A lone lysine stands out among the mostly hydrophobic residues of this site on the UPF0102 protein DW006_06585 from Eubacterium. It sits on a strand, and the rest of the site is drawn from strands, helices and loops, including the protein's N-terminal tail.

Target sequence: MILRGTMNTRKVGGFYEKKAIEYLKKENFKIIASNYSCKIGEIDVIASKEDTLHFIEIKYRKNLMYGNPLEAVNYRKQQKIYKTAMWFLNENQIFMDFQCSFDVIAITEEQIRYIYNCFGVM

Starting nanobody (VHH): QLQLVESGGGLVQAGGSMRLSCAASGSFDDTIDGWHRQAPGKQRELVAAIYGRHTNYDDSVKGRFTISRDNTKNTVYLQMNSLKVEDTAVYYCARTVLGVNGGYYWGQGTQVTVSS

Co-folded model of the target and the binder:
């Protein structure tokens, strides 16, 4: 289950997170949790679509044309997201049979770029 | 304000059956619903959970217990068959409301006692 902690919203980053969530809903994702946190780390959005659980990092970028999505989430951050996702699955075993995807949403003032399954697996 | 109310507990002989119900006072579109139990001297443990068409069971109850949900009554059920003395516990229903402003809610619990 979602941990007994609180699911918190963040004021400063909330605008771009809100845009990402609206985009995900329009693309028929179900939002499982936002700003998920445990002692290991944090995940910006957890969403599901077609029995796949998407662990999503949201990044604000000035320009999407030239960036490598994997460079937006360094290796240390990727490992923390992976470990946090495993904690989430252990606490919410209803999702154990779901496929998992580690995604990035990159947002500029002009567009949203969604990159599926862009890092980290066991 | 969401409230969960369990019912259906009590005393039953080993080998018997019992059905627990959990009625919710509010409604939400996306929830994970489940049953937990706590035996004397033990930590609370997940027994069964349901989310849409997906279910999950603790290994100790697989094949004997069935979780189900009636969306029209906003009620979750736990059908317990072939009960054993080790199933004796306080059973709690729990609900996770999914989404940005979701939450986790517990019932007050209902005692199930299985006698030999």

Residues are numbered sequentially along each chain, not by an antibody scheme. All structures, and every verdict on whether a swap helped, hurt or left binding alone, came from computation rather than measurement.

In the starting model, the nanobody's CDR2 lay against target Q93, I94, F95 and F98 and made polar contacts with target D51. CDR3 touched the target's tail and hydrogen-bonded to the strand at target I31 and I32, next to the lysine, K30. Each candidate was built on the best design so far, called the baseline, and compared with it.

## Candidate 1: V100M + Y104K

The CDR3 swaps V100M + Y104K left predicted affinity about level. Binder V100 had rested against target I21, whereas methionine only grazed target S34. Binder Y104 had lain on target M1, and lysine found no lasting partner. The nanobody also shifted on the target, and the contacts do not show why these losses were tolerated. Neither swap was kept.

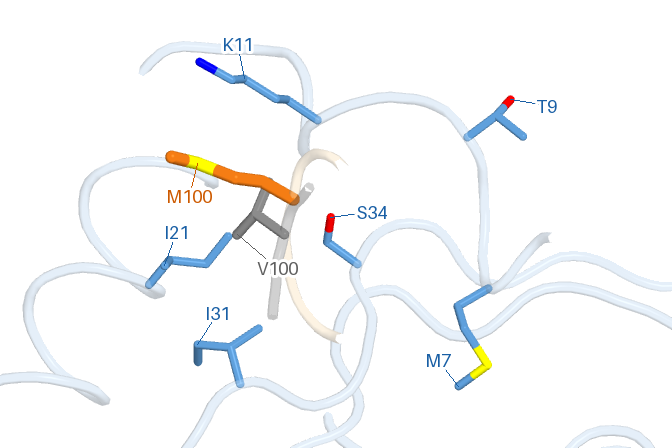
V100M beside target I21, I31 and S34, with the old side chain in gray, the new one in orange and target residues in blue. Here and below, any dashes link polar atoms that lie close in one sampled model; the text counts only contacts that most of the models share.

## Candidate 2: Y104F

With Y104F alone, predicted affinity fell. The tyrosine had touched target M1, but the variant could not be placed reliably on the target. Phenylalanine keeps the ring and lacks only the hydroxyl, so that contact offers no clear explanation. The starting design remained the baseline.

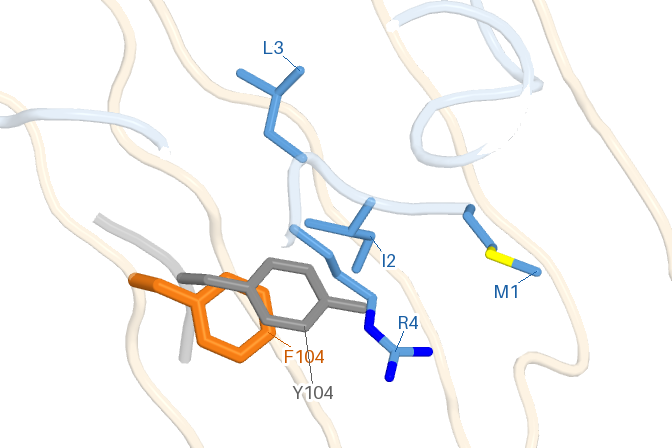
Y104F with target M1, I2, L3 and R4.

## Candidate 3: D30Y

D30Y, in CDR1, made the nanobody less likely to bind, by the model, and was dropped. The aspartate had been just within reach of target K30, and the variant gave no dependable complex. Trading a small acid for a bulky ring may have been unfavorable beside that positive charge.

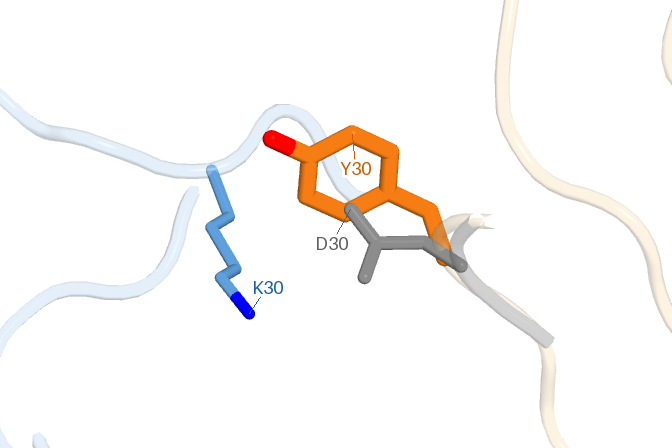
D30Y next to target K30, with the variant laid onto the baseline's pose.

## Candidate 4: G102P + Y104S

Predicted affinity rose sharply with G102P + Y104S, both in CDR3. Glycine had only brushed target M7, while proline settled against target A33. Serine gave up the tyrosine's contact with target M1. Elsewhere, the backbone of binder V100 gained a hydrogen bond to target S34, and binder H54 lost contact with target I94.

Proline restricts backbone motion and may have held the loop in a shape suited to the target strand, although the gain cannot be divided between the swaps. Both entered the new baseline.

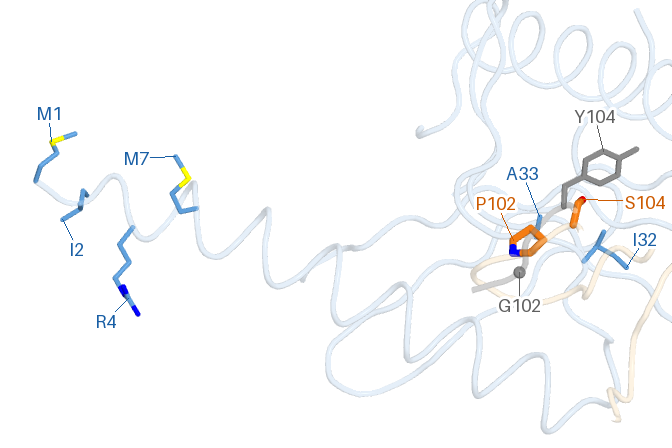
G102P + Y104S with target M1, M7, I32 and A33.

## Candidate 5: I50V + L98F

Pairing I50V in CDR2 with L98F in CDR3 brought a steep fall in predicted affinity, and the baseline stood. Binder I50 had made only glancing contact with target I94, while binder L98 had leaned on target I32. No trustworthy arrangement emerged for the variant, so its contacts could not show which swap was responsible.

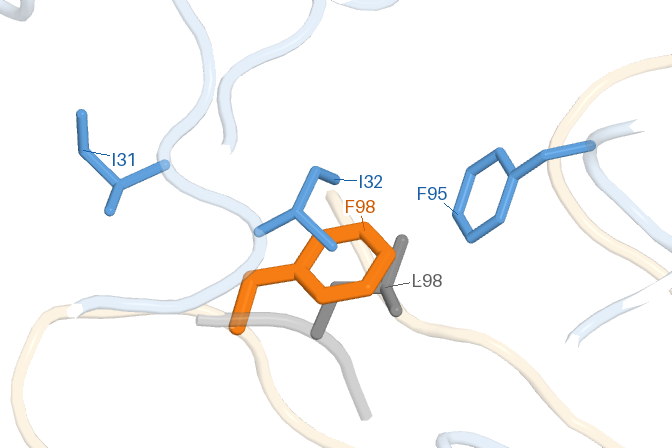
L98F among target I31, I32 and F95.

## Candidate 6: P102Q

By the model, the P102Q variant was less likely to bind. Where the CDR3 proline had sat firmly on target A33, glutamine skimmed target L3, I32, A33 and S34. Binder G99 also lost its backbone hydrogen bond to target I32. This suggests that the rigid ring supported the nearby backbone pairing better than a flexible polar chain did. Proline stayed.

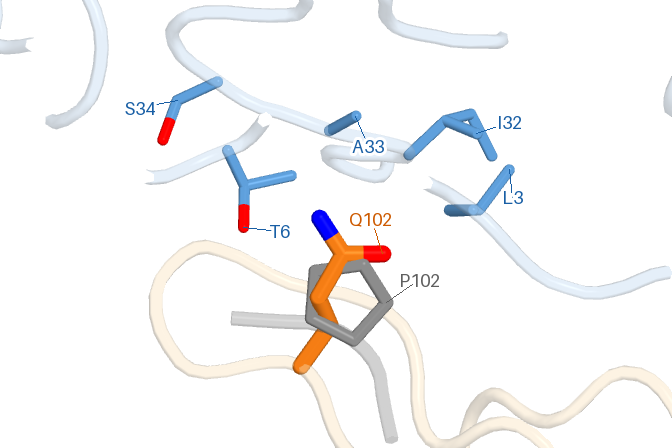
P102Q with target L3, I32, A33 and S34.

## Candidate 7: D30N

D30N raised predicted affinity. In the baseline, this CDR1 aspartate lay against target K30 and formed a salt bridge with it. Asparagine kept the packing and added a hydrogen bond to the backbone of target I31, while binder D29 took over the salt bridge. An amide can donate a hydrogen bond where a carboxylate cannot, so the loop probably gained an anchor without sacrificing its charge pair. The swap was carried forward.

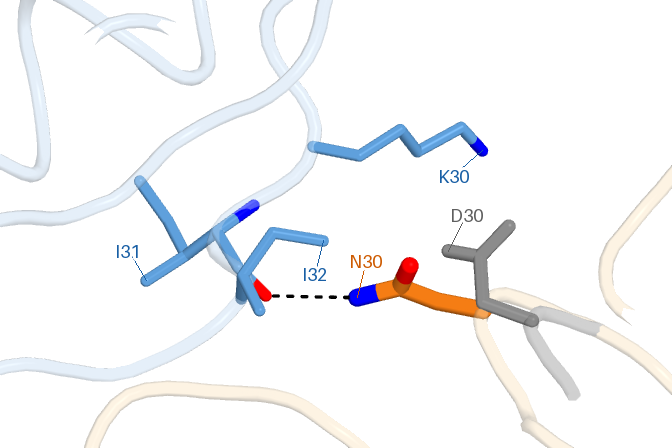
D30N alongside target K30, I31 and I32.

## Candidate 8: L98F

On its own, L98F made binding far less likely, by the model. The CDR3 leucine had touched target L3 and I32. Phenylalanine kept target I32 but exchanged L3 for F95, and the binder's own I32 picked up target I94. The new contacts evidently did not compensate, perhaps because a broad, flat ring fitted poorly between the target's tail and strand. Leucine was retained.

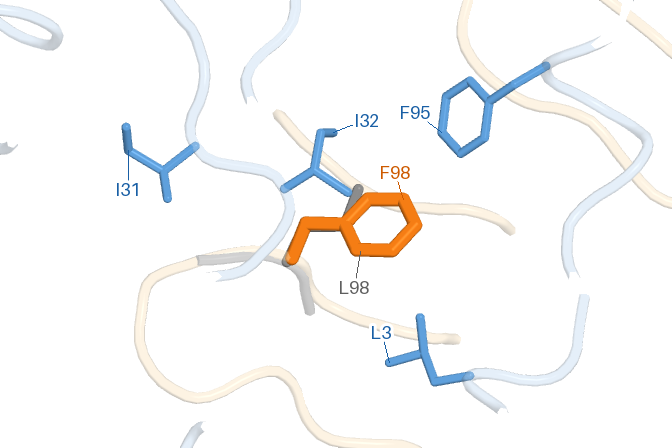
L98F with target L3, I31, I32 and F95.

## Candidate 9: I50Y + L98V

Predicted affinity fell heavily with I50Y + L98V, and the pair was discarded. The variant had no reliable placement, so its contacts are unknown. Valine may have been too short to span target L3 and I32 as leucine did, or tyrosine too large for a CDR2 position that had only grazed target I94.

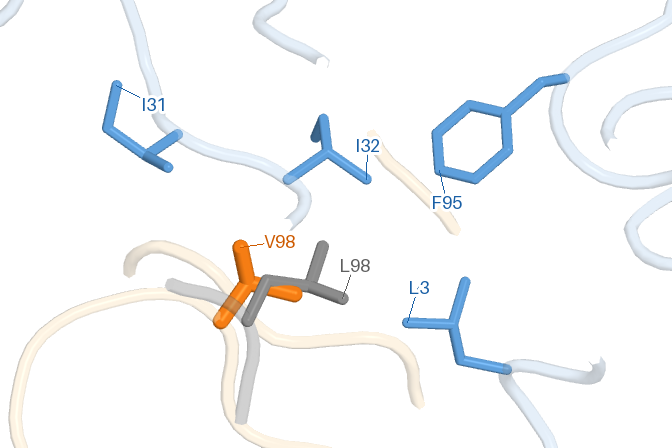
L98V laid onto the baseline's pose, near target L3, I32 and F95.

## Candidate 10: G99Y

The CDR3 swap G99Y caused a large fall in predicted affinity and was not kept. Glycine had paired its backbone with that of target I31 and I32, and the model found no convincing complex with tyrosine there. Such a close approach plausibly depends on glycine's small size or on its freedom to adopt unusual backbone angles.

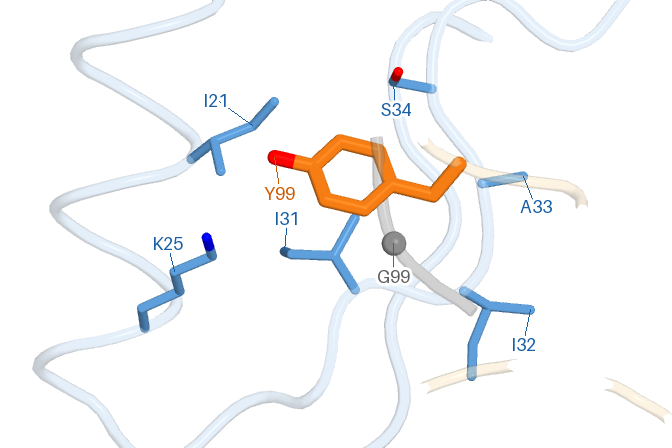
G99Y with target I21, K25 and the stretch from I31 to S34.

## Candidate 11: T96F + G99Y

T96F + G99Y likewise left the nanobody far less likely to bind, by the model. Binder T96, also in CDR3, had rested on target L3, and neither this contact nor the glycine's backbone pairing could be assessed in the poorly defined variant. Since G99Y was already damaging alone, the result showed only that T96F did not rescue it. The baseline was unchanged.

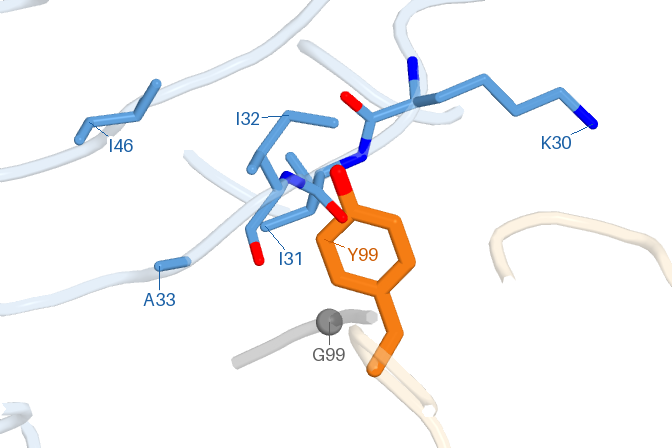
G99Y overlaid on the baseline's pose, with target K30, I31, I32, A33 and I46.

## Candidate 12: N30D + V100S

With N30D in CDR1 and V100S in CDR3, predicted affinity fell steeply. Aspartate reclaimed the salt bridge to target K30 from binder D29 and lost the hydrogen bond to target I31. Serine preserved the backbone bond to target S34 but not valine's hydrophobic contact with target I21. N30D undid an earlier gain, and the size of the fall suggests that the small polar serine added a cost of its own. Both were set aside.

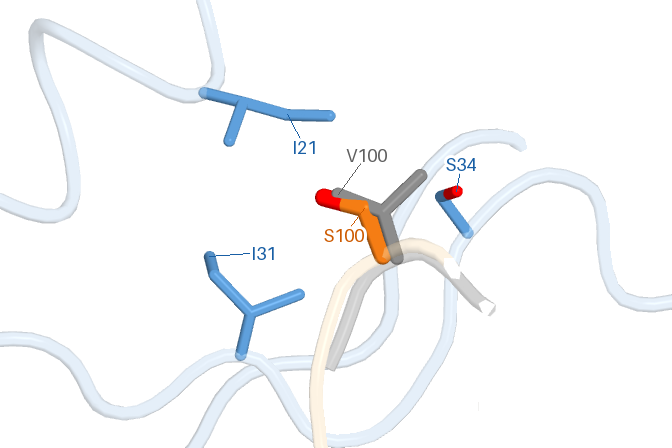
V100S near target I21, I31 and S34.

## Candidate 13: G52E + R53D

The neighboring CDR2 swaps G52E + R53D made the nanobody more likely to bind, by the model. Glycine had had no stable partner, whereas glutamate formed a salt bridge with target K30. Replacing arginine removed a salt bridge to target D51, and both new acids sat close to that negative charge. In CDR3, binder V100 gained contact with target V12.

The new charge pair and extra packing may have outweighed the repulsion, but neither swap was tested alone. Together they became part of the baseline.

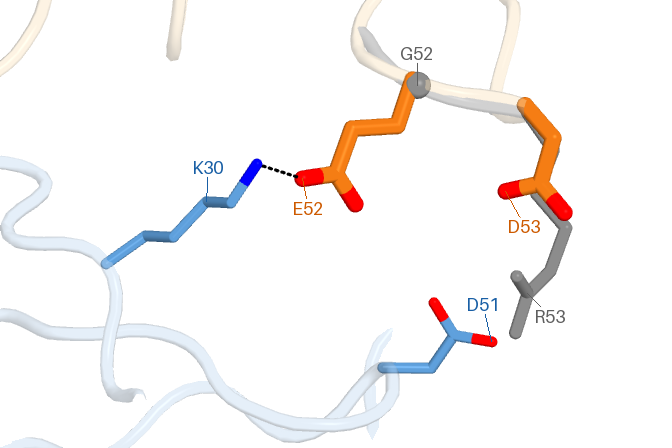
G52E + R53D with target K30 and D51.

## Candidate 14: D33L + H54F

A large fall in predicted affinity followed D33L + H54F. In CDR1, aspartate had lightly touched target I2, and leucine made no persistent contact. In CDR2, phenylalanine lay against target D51 and F98 but could not reproduce histidine's hydrogen bond to D51. The nanobody moved, costing binder Y51 its hydrogen bond to target S48 and binder I32 its contact with target L3. Either swap could have caused the movement, and neither was kept.

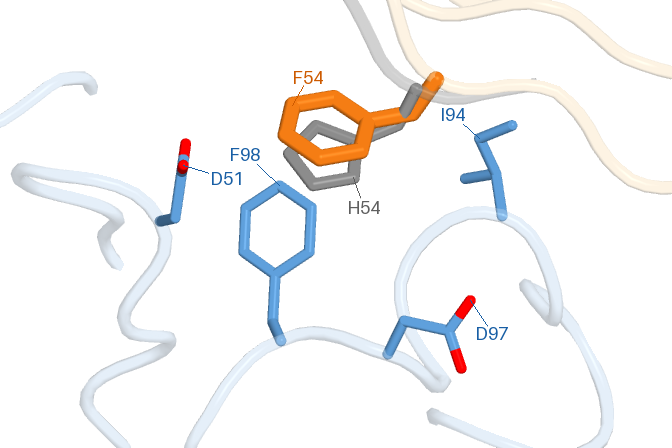
H54F among target D51, I94, D97 and F98.

## Candidate 15: H54I

H54I lowered predicted affinity. Isoleucine kept the contact with target F98 and added I94, but gave up the hydrogen bond to target D51. Binder H36 and L46 gained contacts with the target's tail and the CDR2 acids no longer crowded target D51, while binder I32 lost target L3. As with phenylalanine, hydrophobic contact seemed a poor substitute for histidine's polar bond. Histidine stayed in the baseline.

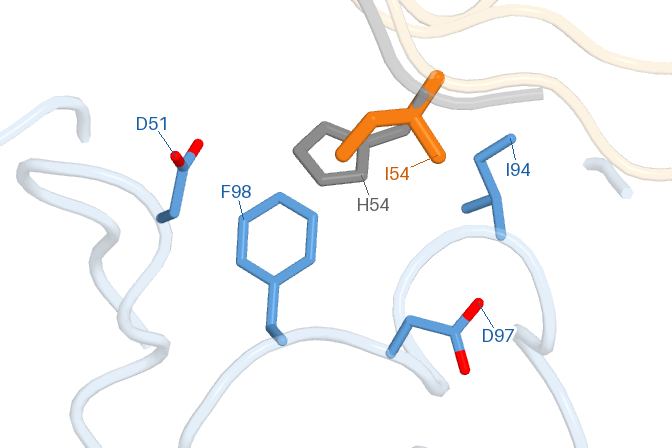
H54I with target D51, I94, D97 and F98.

## Candidate 16: G34A + G99T

The model rated G34A + G99T less likely to bind, so the baseline held. In CDR1, alanine lost glycine's faint contact with target I2. In CDR3, threonine merely brushed target I31, I32 and A33, without glycine's backbone hydrogen bonds. Binder V100 gained packing against target S34, and binder I32 parted from target L3. The broken backbone pairing is a plausible cause, consistent with G99Y, though G34A may have contributed.

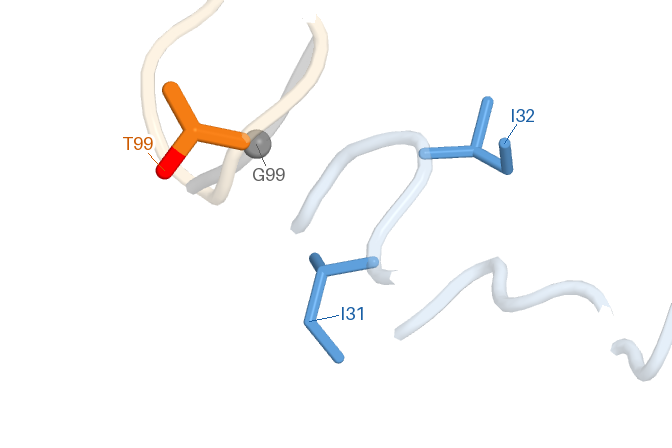
G99T beside target I31 and I32.

## Candidate 17: I32V + N56S

Predicted affinity was essentially unchanged by I32V in CDR1 and N56S in CDR2. Valine held on to target I2 but not L3 or F95, and serine kept target I94 but not Q93. Binder V100 also lost target V12. These contacts appeared dispensable in this combination, but the smaller side chains brought no gain and were not adopted.

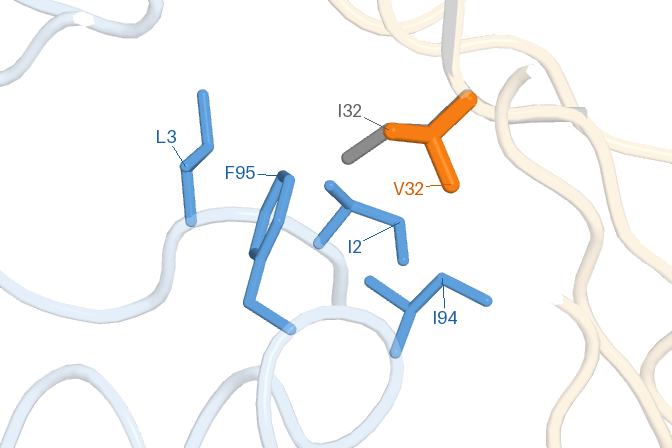
Binder I32V with target I2, L3, I94 and F95.

## What this target wants from a binder

The best design overall was candidate 13, which carried D30N + G52E + R53D + G102P + Y104S. Its predicted affinity was far above that of the start, and its interface was modelled with confidence.

Final nanobody: QLQLVESGGGLVQAGGSMRLSCAASGSFDNTIDGWHRQAPGKQRELVAAIYEDHTNYDDSVKGRFTISRDNTKNTVYLQMNSLKVEDTAVYYCARTVLGVNPGSYWGQGTQVTVSS

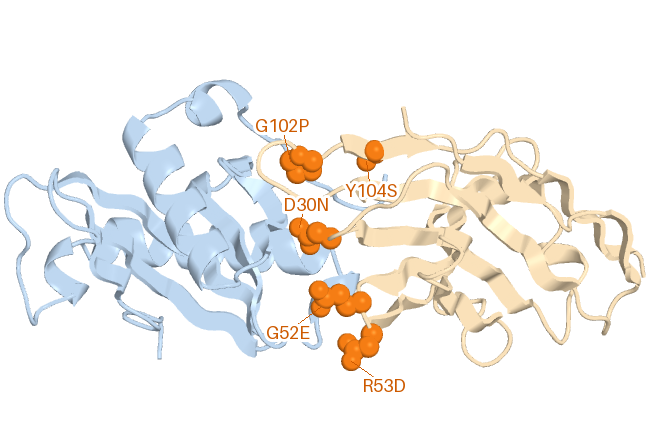
The whole final complex, with the target in pale blue, the binder in pale orange and side chains that differ from the start as orange spheres.

The predictions favored a CDR3 fitted closely to the target strand from I31 to S34. On the binder, that meant glycine at 99 for backbone pairing, leucine at 98 against target L3 and I32, valine at 100 toward target V12 and I21, and proline at 102 against target L3, M7 and A33. Alongside that proline, binder position 104 did not need an aromatic ring.

Around target K30, they favored an amide at binder position 30, with binder D29 and E52 supplying negative charge, although E52 was only tested together with D53. In CDR2, the best design covered target I94, F95 and F98 with Y51, and its H54 both touched target F98 and hydrogen-bonded to target D51. Binder positions 32 and 56 tolerated smaller side chains.

By the model, the changes to avoid in the binder were a side chain at 99, an aromatic ring at 30 or 98, glutamine for proline at 102, and a purely hydrophobic residue at 54. Although the site is largely hydrophobic, the predictions favored close fit and well-placed polar bonds over added hydrophobic bulk.